The target was thioredoxin: MTENLTKETFLKKVFNFEEHKEWKFEGDKPALIDFYADWCGPCKALAPVLEELSNEYAGKINIYKIDTEAEQELAAAFDIRSIPSMLFCPVGEAPQMANGALPKTQLVQIIRDVLKVEK

The starting antibody Fv, numbered sequentially along each chain, was: VH: EVQLLESGGGLVQPGGSLRLSCAASGFNLYVDQMSWVRQAPGKGLEWVSSINSNEGNIYYADSVKGRFTISRDNSKNTLYLQMNSLRAEDTAVYYCARQGIQAPGPTGGEDVWGQGTTVTVSS VL: QAVLTQPASLSASPGASASLTCTLRSGIDVGDYRIYWYQQKPGSPPQYLLRYKSDSYKQQGSGVPSRFSGSKDASANAGILLISGLQSEDEADYYCMIDNIESWVFGGGTKLTVL

The two are predicted to dock like this:
């Protein structure tokens, strides 16, 4: 199951940028974070793929979503200028960001290569 | 540590072709946005091309559009620039570059540039 | 008309401060852009220094001394690179850049001389 984040839950579960000047991932498991909006057609196409991946990787990664219309401060902090955009947060390493909707096979590859998780 | 290493430069006649390579280490280049930037002798920096994780988002400077093709090979973690119909004004050092993630703090790292590879287009 | 304009040269004394400007053309607002700064010494590739959108959204490259800082002058529509306590090794070419989604745009560069 994917989970929507607010700024408050983002600070607690991903990165408290109000307390840290350098990236410090808060999670115990790798995360994928989808920046989306309800009006965005490619975002709507991506959503069911992310739900499938959340089930397939249950207990291994967390898949979060951020509504850029509701969380404008988060969108500004990451300079989100196109949606969907996805932030990949490995444990203990720097994150990477992908722009645009990606097919499931490519997402599985990124989860393996960036998040270091196999199915 | 993030590193980029260009290769494939050389001397070529006008109208010729070259393929530049940029081998990446320390990150997965096919996820991030990658760019080629060039610098003619004694001149400033000129952006050439960019590619992001969605390969439908490929951009070229007007000066190279239709002649240059940016691509990458995920299995080799390598960025390419195929340069065709070369002209004297394409003579430059060519750099590949990775733009760091826009986030609070030093997230995703800083911008990283390679050492460059020299292309000379001369009769 | 160039999108970003930098003075071609600037001179300053050791120990002084240098303020390098990167002026956006009319019709675009410096407040909307993250300004990137790079240093280039002769025979070397450009080196990332820092980026600045606002005091809340800025980043300094690792190993870049704290005497380098970014800011903006809204009245001049310009990004600013400030180098305080100038040292001889700060003598270099300095480029600003903006990422305009579909392209990168560089300024023409400023040659800083430390005398």
């Amino acid at each position: 199951m994917t989970e929507n984040l607010t700024k408050e839950t983002f600070l607690k579960k991903v990165f408290n940028f109000e307390e840290h000047k350098e990236w410090k991932f808060e999670g115990d498991k790798p995360a994928l974070i989808d920046f989306y909006a309800d009006w965005c057609g490619p975002c709507k196409a991506l959503a069911p793929v992310l739900e499938e991946l959340s089930n397939e990787y249950a207990g291994k990664i967390n898949i979060y979503k951020i509504d850029t219309e509701a969380e404008q401060e988060l969108a500004a902090a990451f300079d989100i200028r196109s949606i969907p955009s996805m932030l990949f947060c490995p444990v203990g390493e720097a994150p990477q960001m992908a722009n645009g909707a990606l097919p499931k096979t490519q997402l599985v590859q990124i989860i393996r290569d960036v998040l270091k998780v196999e199915k | 540590e993030v590193q980029l290493l260009e290769s494939g430069g050389g001397l070529v006649q006008p109208g010729g072709s070259l393929r530049l390579s940029c081998a990446a280490s320390g990150f997965n280049l096919y996820v991030d946005q990658m760019s080629w930037v060039r610098q003619a002798p004694g001149k400033g920096l000129e952006w050439v091309s960019s590619i992001n994780s969605n390969e439908g988002n490929i951009y070229y400077a007007d000066s190279v559009k239709g002649r240059f093709t940016i691509s990458r090979d995920n299995s080799k973690n390598t960025l390419y620039l195929q340069m065709n119909s070369l002209r004297a004004e394409d003579t430059a050092v060519y750099y590949c570059a990775r733009q760091g993630i826009q986030a609070p703090g030093p997230t995703g790292g800083e911008d990283v540039w390679g050492q460059g590879t020299t292309v000379t287009v001369s009769s | 008309q160039a999108v970003l304009t930098q003075p071609a040269s600037l001179s300053a004394s050791p120990g002084a401060s240098a303020s390098l400007t990167c002026t956006l053309r009319s019709g675009i607002d410096v407040g909307d852009y993250r300004i990137y700064w790079y240093q280039q010494k002769p025979g070397s590739p450009p080196q990332y220094l820092l980026r600045y959108k606002s005091d809340s959204y800025k980043q300094q490259g690792s190993g870049v001394p704290s005497r380098f800082s970014g800011s903006k002058d809204a009245s001049a529509n310009a990004g600013i690179l400030l180098i305080s306590g100038l040292q001889s090794e700060d003598e270099a070419d300095y480029y600003c850049m903006i990422d305009n989604i579909e392209s990168w745009v560089f300024g023409g560069g400023t040659k800083l001389t430390v005398l």

All structures and outcomes here were computed predictions, with nothing measured in a laboratory.

## Trial 1: heavy-chain P106Y

Heavy-chain P106, in CDR-H3, lay against target K21 and E22. With P106Y the design ranked about the same, and the parent sequence was kept. Tyrosine touched target E22 and W23, while heavy-chain S53 lost a hydrogen bond to target Q106, so gains and losses may have cancelled.

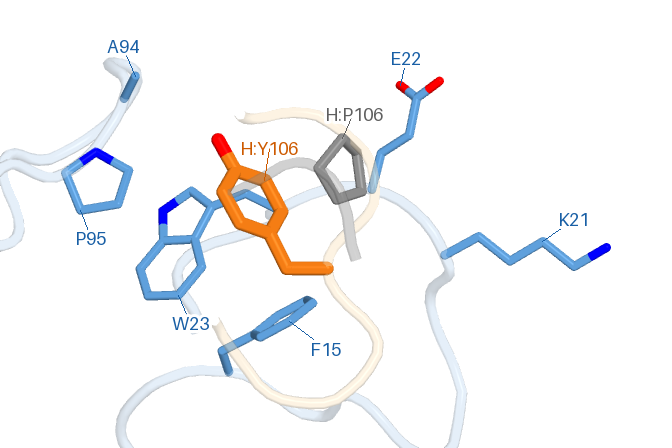
Heavy-chain P106Y near target K21, E22 and W23, with the old binder laid onto the new pose, the old side chain gray, the new one orange and target residues blue. Each close-up shows one of several predicted models, with close polar atoms joined by dashes; a bond that most other predictions lack is treated as absent in the text.

## Trial 2: light-chain Y57L

Y57L replaced a CDR-L2 ring resting on the target's helical A76 and A77. It came out ahead in the prediction and was carried forward. Leucine lay against target D79 instead, as did light-chain K53, while light-chain R34 packed less on D79 and sat near target R81. The smaller side chain may have let the loop settle around D79.

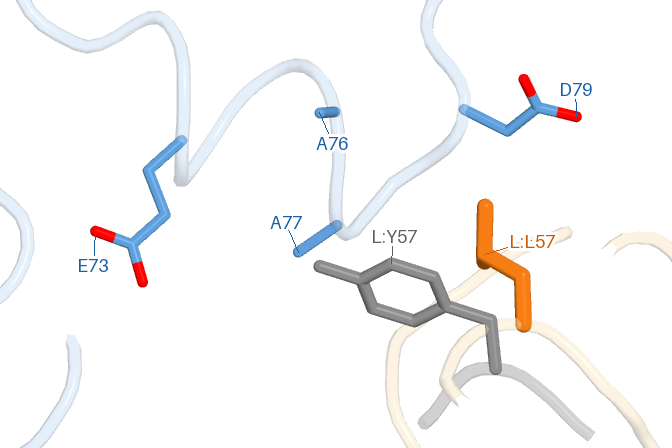
Light-chain Y57L with target A76, A77 and D79.

## Trial 3: light-chain R34W

Light-chain R34, in CDR-L1, formed a salt bridge with target D79 but also sat near the positive target R81. R34W was predicted to bind worse and was dropped. Tryptophan still touched D79 and hydrogen-bonded to it, suggesting that the charge pairing was worth more than relief from the nearby repulsion.

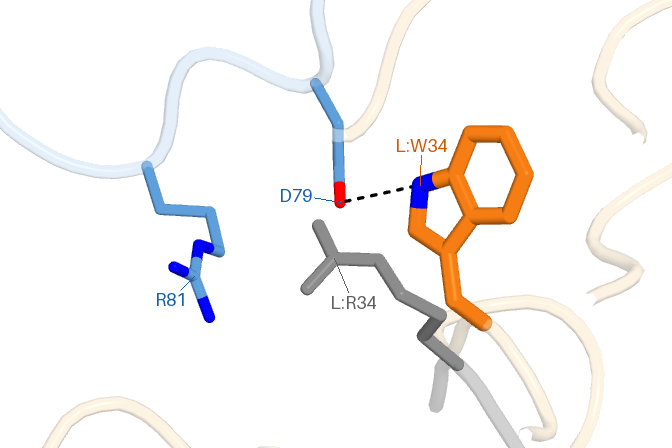
Light-chain R34W with target D79 and R81.

## Trial 4: heavy-chain V31T

Heavy-chain V31, in CDR-H1, nestled among target Q96, A98 and I110. V31T, which exchanged a methyl for a hydroxyl, ranked far lower, so valine stayed. Threonine hydrogen-bonded to Q96 and still touched I110, but lost A98. With the size nearly unchanged, the likely cost was putting a polar group into a largely nonpolar niche.

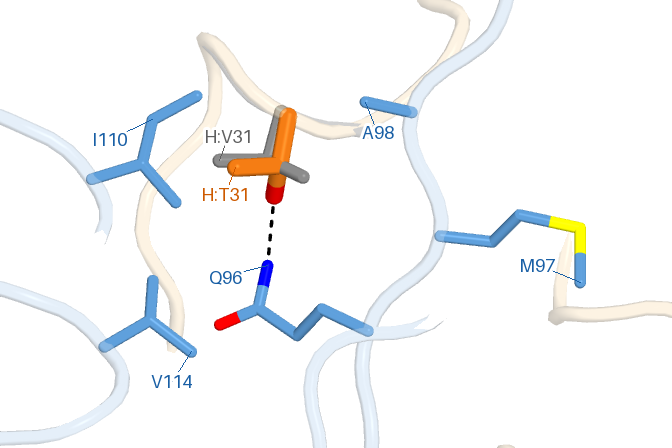
Heavy-chain V31T among target Q96, A98 and I110.

## Trial 5: heavy-chain P104W

P104W replaced a CDR-H3 proline that touched target F17, A77 and F78. The variant came out behind in the prediction and was set aside. Tryptophan kept F17 and A77 and reached target F15, but gave up F78. Its bulk probably fitted this patch poorly, despite the aromatic neighbours.

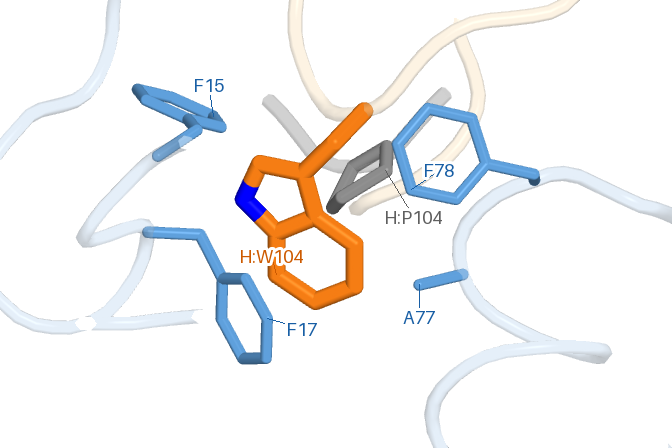
Heavy-chain P104W with target F15, F17, A77 and F78.

## Trial 6: heavy-chain V31Q

V31Q put a longer, amide-bearing side chain where valine met target Q96, A98 and I110. It ranked far worse than the parent sequence and was discarded. The complex could not be modelled reliably, so there were no new contacts to interpret, but the result was consistent with a preference for a compact, nonpolar residue.

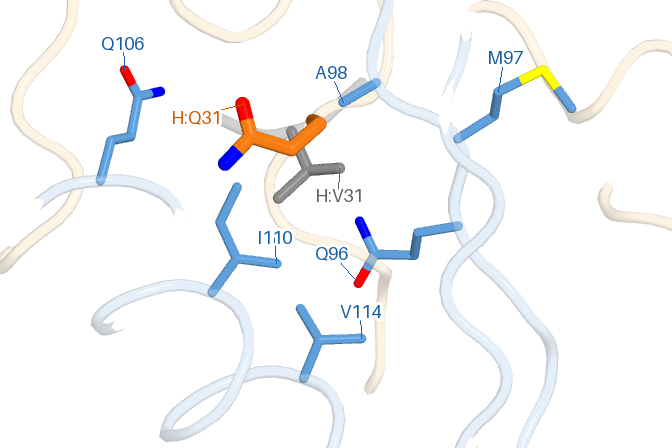
Heavy-chain V31Q, laid onto the earlier design's pose, near target Q96, A98 and I110.

## Trial 7: light-chain I101W

Light-chain I101, in CDR-L3, leaned on target R81. I101W was predicted to diminish binding, and isoleucine was retained. Tryptophan touched target S82 instead; elsewhere, light-chain L57 gained target A77 and heavy-chain Y30 lost its packing against target D113. Leaving R81 was a plausible cause, since arginine's long stem offers a useful nonpolar surface.

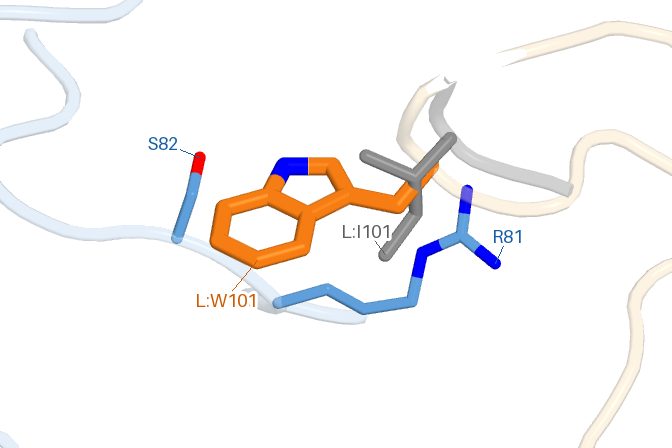
Light-chain I101W with target R81 and S82.

## Trial 8: light-chain L57D

L57D introduced an acid where leucine touched target D79. The design ranked far lower and was not kept. Aspartate found no stable partner, light-chain K53 stopped packing against D79, and heavy-chain N54 lost its hydrogen bond to the backbone of target A101. Repulsion between the two aspartates probably added to the loss of leucine's contact.

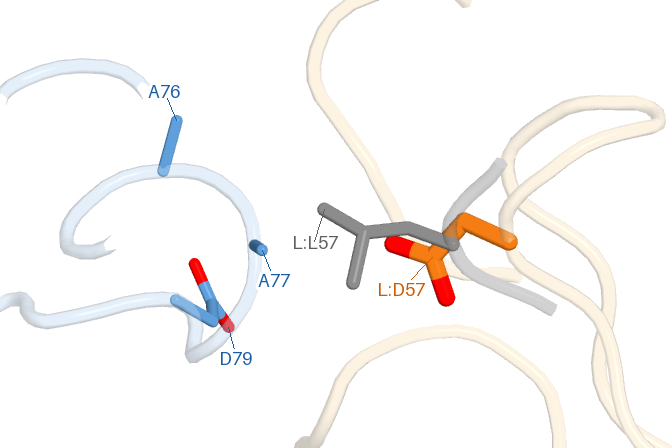
Light-chain L57D near target A76, A77 and D79.

## Trial 9: heavy-chain N28A

Heavy-chain N28, in CDR-H1, touched target V114 and hydrogen-bonded through its backbone to target Q96. N28A ranked higher and joined the parent sequence. Alanine lost V114 but kept the backbone bond, and heavy-chain Y30 gained a hydrogen bond to the backbone of target Q109. Removing asparagine may have let the loop sit better against that helix.

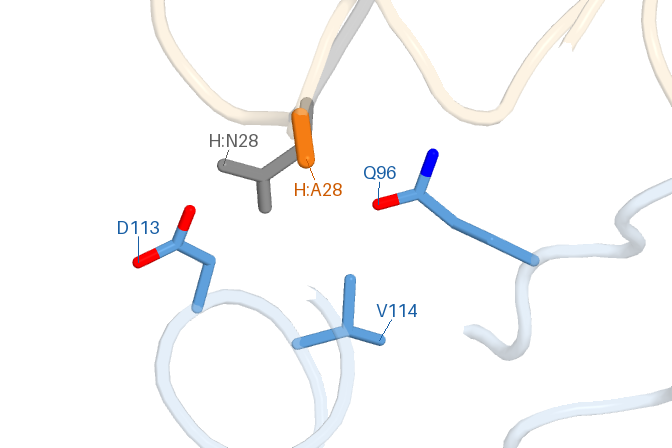
Heavy-chain N28A with target Q96, D113 and V114.

## Trial 10: heavy-chain A103L

Heavy-chain A103, in CDR-H3, touched only target F78. A103L was predicted to boost binding and was carried forward. Leucine kept F78 and also reached target W23, L87 and P95. It apparently filled a hydrophobic pocket that alanine had been too short to occupy, without costing contacts elsewhere.

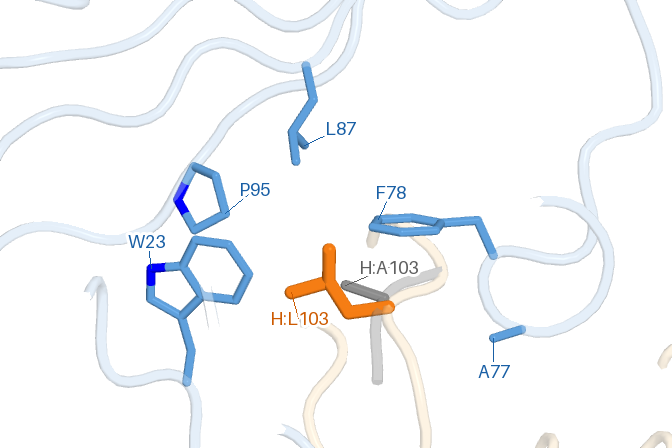
Heavy-chain A103L among target W23, F78, L87 and P95.

## Trial 11: heavy-chain Y30K

Heavy-chain Y30, in CDR-H1, lay along target Q109, I110 and D113, hydrogen-bonding to D113 and to the backbone of the other two. Y30K ranked worse, so tyrosine stayed. Lysine still touched Q109 and I110 and hydrogen-bonded to Q109, but made no salt bridge with D113. Heavy-chain D32 and S53 also lost hydrogen bonds to target Q96 and Q106, respectively. The rigid ring and its hydroxyl probably braced this region better than a flexible chain could.

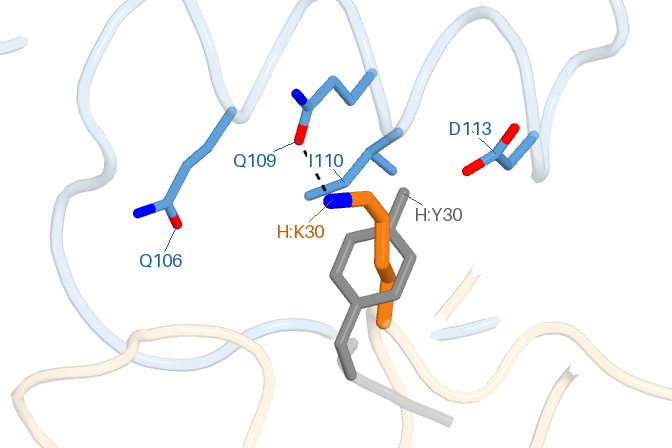
Heavy-chain Y30K with target Q106, Q109, I110 and D113.

## Trial 12: heavy-chain A28Q

Heavy-chain A28 met the target only through its backbone bond to Q96. A28Q left the ranking essentially unchanged, and alanine remained. Glutamine kept that bond and touched target D113 and V114, while heavy-chain Y30 lost its packing against D113. The backbone bond seemed to matter more than side-chain reach, though the contacts did not clearly explain why glutamine fared better than asparagine.

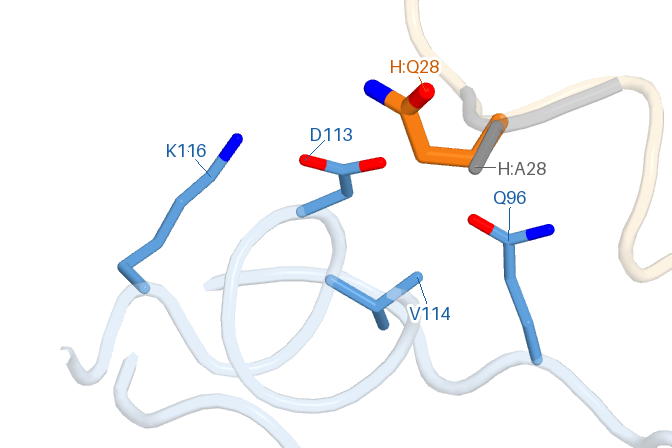
Heavy-chain A28Q near target Q96, D113 and V114.

## Trial 13: heavy-chain P104G

P104G removed the ring that rested on target F17, A77 and F78. It came out level in the prediction and was not adopted. Heavy-chain G104 and G105 both made backbone hydrogen bonds to the backbone of A77, and heavy-chain Q102 reached target D79. These may have compensated for the lost packing and rigidity, at a position that tolerated glycine better than tryptophan.

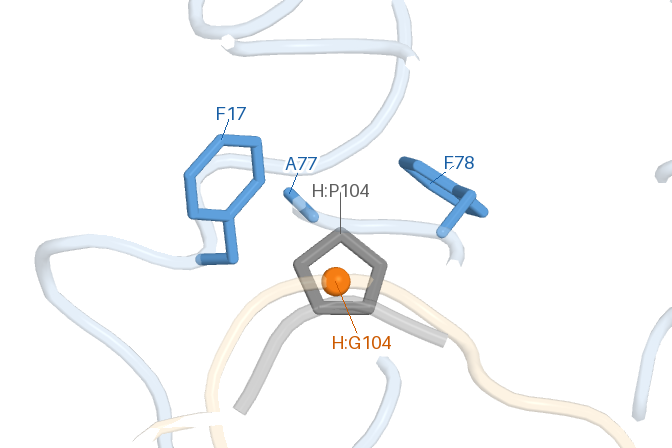
Heavy-chain P104G with target F17, A77 and F78.

## Trial 14: heavy-chain L103I

L103I moved the branch point of the side chain lying among target W23, F78, L87 and P95. Predicted binding was about the same, and leucine was kept. Isoleucine retained only W23 and F78, suggesting that hydrophobic bulk against these aromatics supplied most of the advantage over alanine.

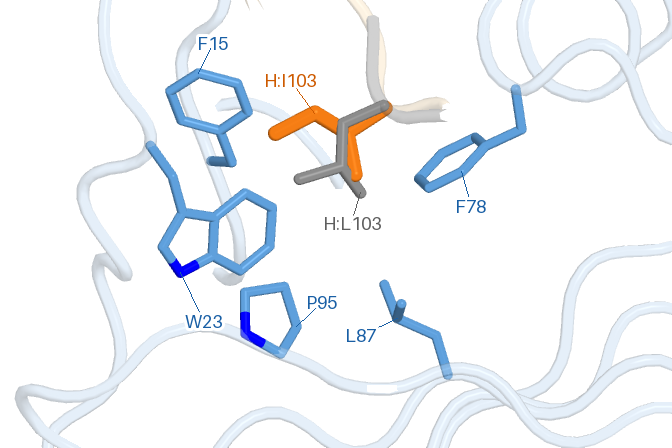
Heavy-chain L103I among target W23, F78, L87 and P95.

## Trial 15: heavy-chain T107K

In the parent sequence, heavy-chain T107 of CDR-H3 touched target F15, K21 and E22. T107K ranked neither clearly higher nor lower, so threonine stayed. Lysine touched only E22 and formed no salt bridge with it. This site may have been too exposed for the added charge to count.

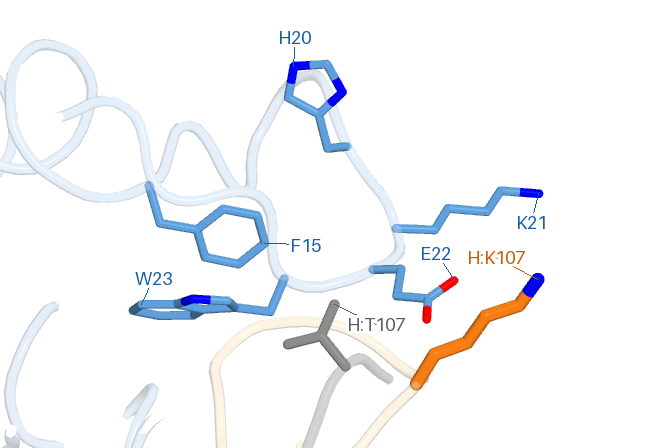
Heavy-chain T107K near target F15, K21 and E22.

## Trial 16: light-chain I101Y

I101Y put a phenol ring where isoleucine leaned on target R81. The replacement ranked on a par with the parent sequence and was not carried forward. Unlike tryptophan, tyrosine stayed against R81, supporting the idea that keeping this contact mattered more than whether the side chain was aliphatic or aromatic.

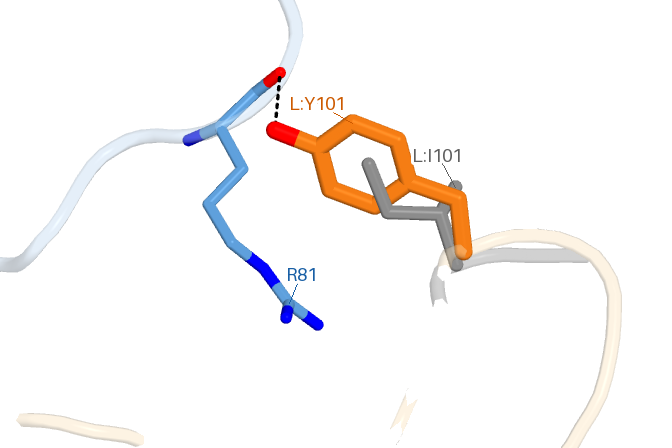
Light-chain I101Y beside target R81.

## The resulting design

The best design combined light-chain Y57L with heavy-chain N28A/A103L. It ranked far higher than the starting Fv, and its interface was predicted with confidence.

Its sequence was: VH: EVQLLESGGGLVQPGGSLRLSCAASGFALYVDQMSWVRQAPGKGLEWVSSINSNEGNIYYADSVKGRFTISRDNSKNTLYLQMNSLRAEDTAVYYCARQGIQLPGPTGGEDVWGQGTTVTVSS VL: QAVLTQPASLSASPGASASLTCTLRSGIDVGDYRIYWYQQKPGSPPQYLLRYKSDSLKQQGSGVPSRFSGSKDASANAGILLISGLQSEDEADYYCMIDNIESWVFGGGTKLTVL

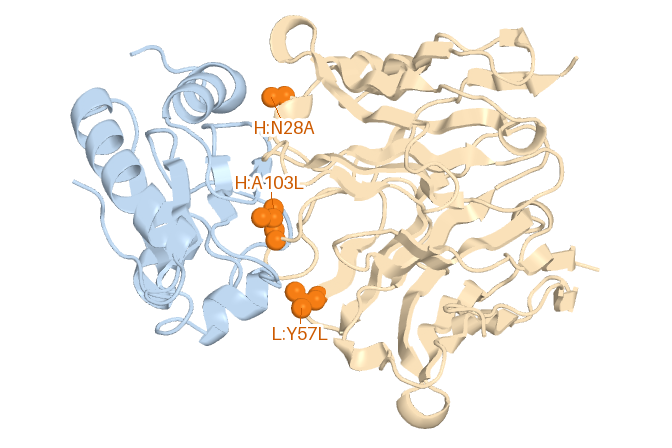
The whole final complex, with the target pale blue, the binder pale orange, and the side chains from light-chain Y57L and heavy-chain N28A/A103L as orange spheres.

## What this target wants from a binder

Along the target's Q96–A98 strand and the helix bearing Q109, I110 and D113, the predictions favored a compact, nonpolar valine at heavy-chain 31 and tyrosine at heavy-chain 30. At heavy-chain 28, alanine was enough to present the backbone to Q96. The pocket lined by target W23 and F78 favored leucine or isoleucine at heavy-chain 103.

Around target D79, the predictions favored a positive charge at light-chain 34 and leucine at light-chain 57, alongside a salt bridge from light-chain K53. Target R81 paired with light-chain D99 and accepted isoleucine or tyrosine at light-chain 101. K53 and D99 were never varied, so their roles rested on modelled contacts alone.

The predictions argued most strongly against polar residues at heavy-chain 31 and an acid at light-chain 57. They also disfavored lysine at heavy-chain 30, and tryptophan at heavy-chain 104 or at light-chain 34 or 101.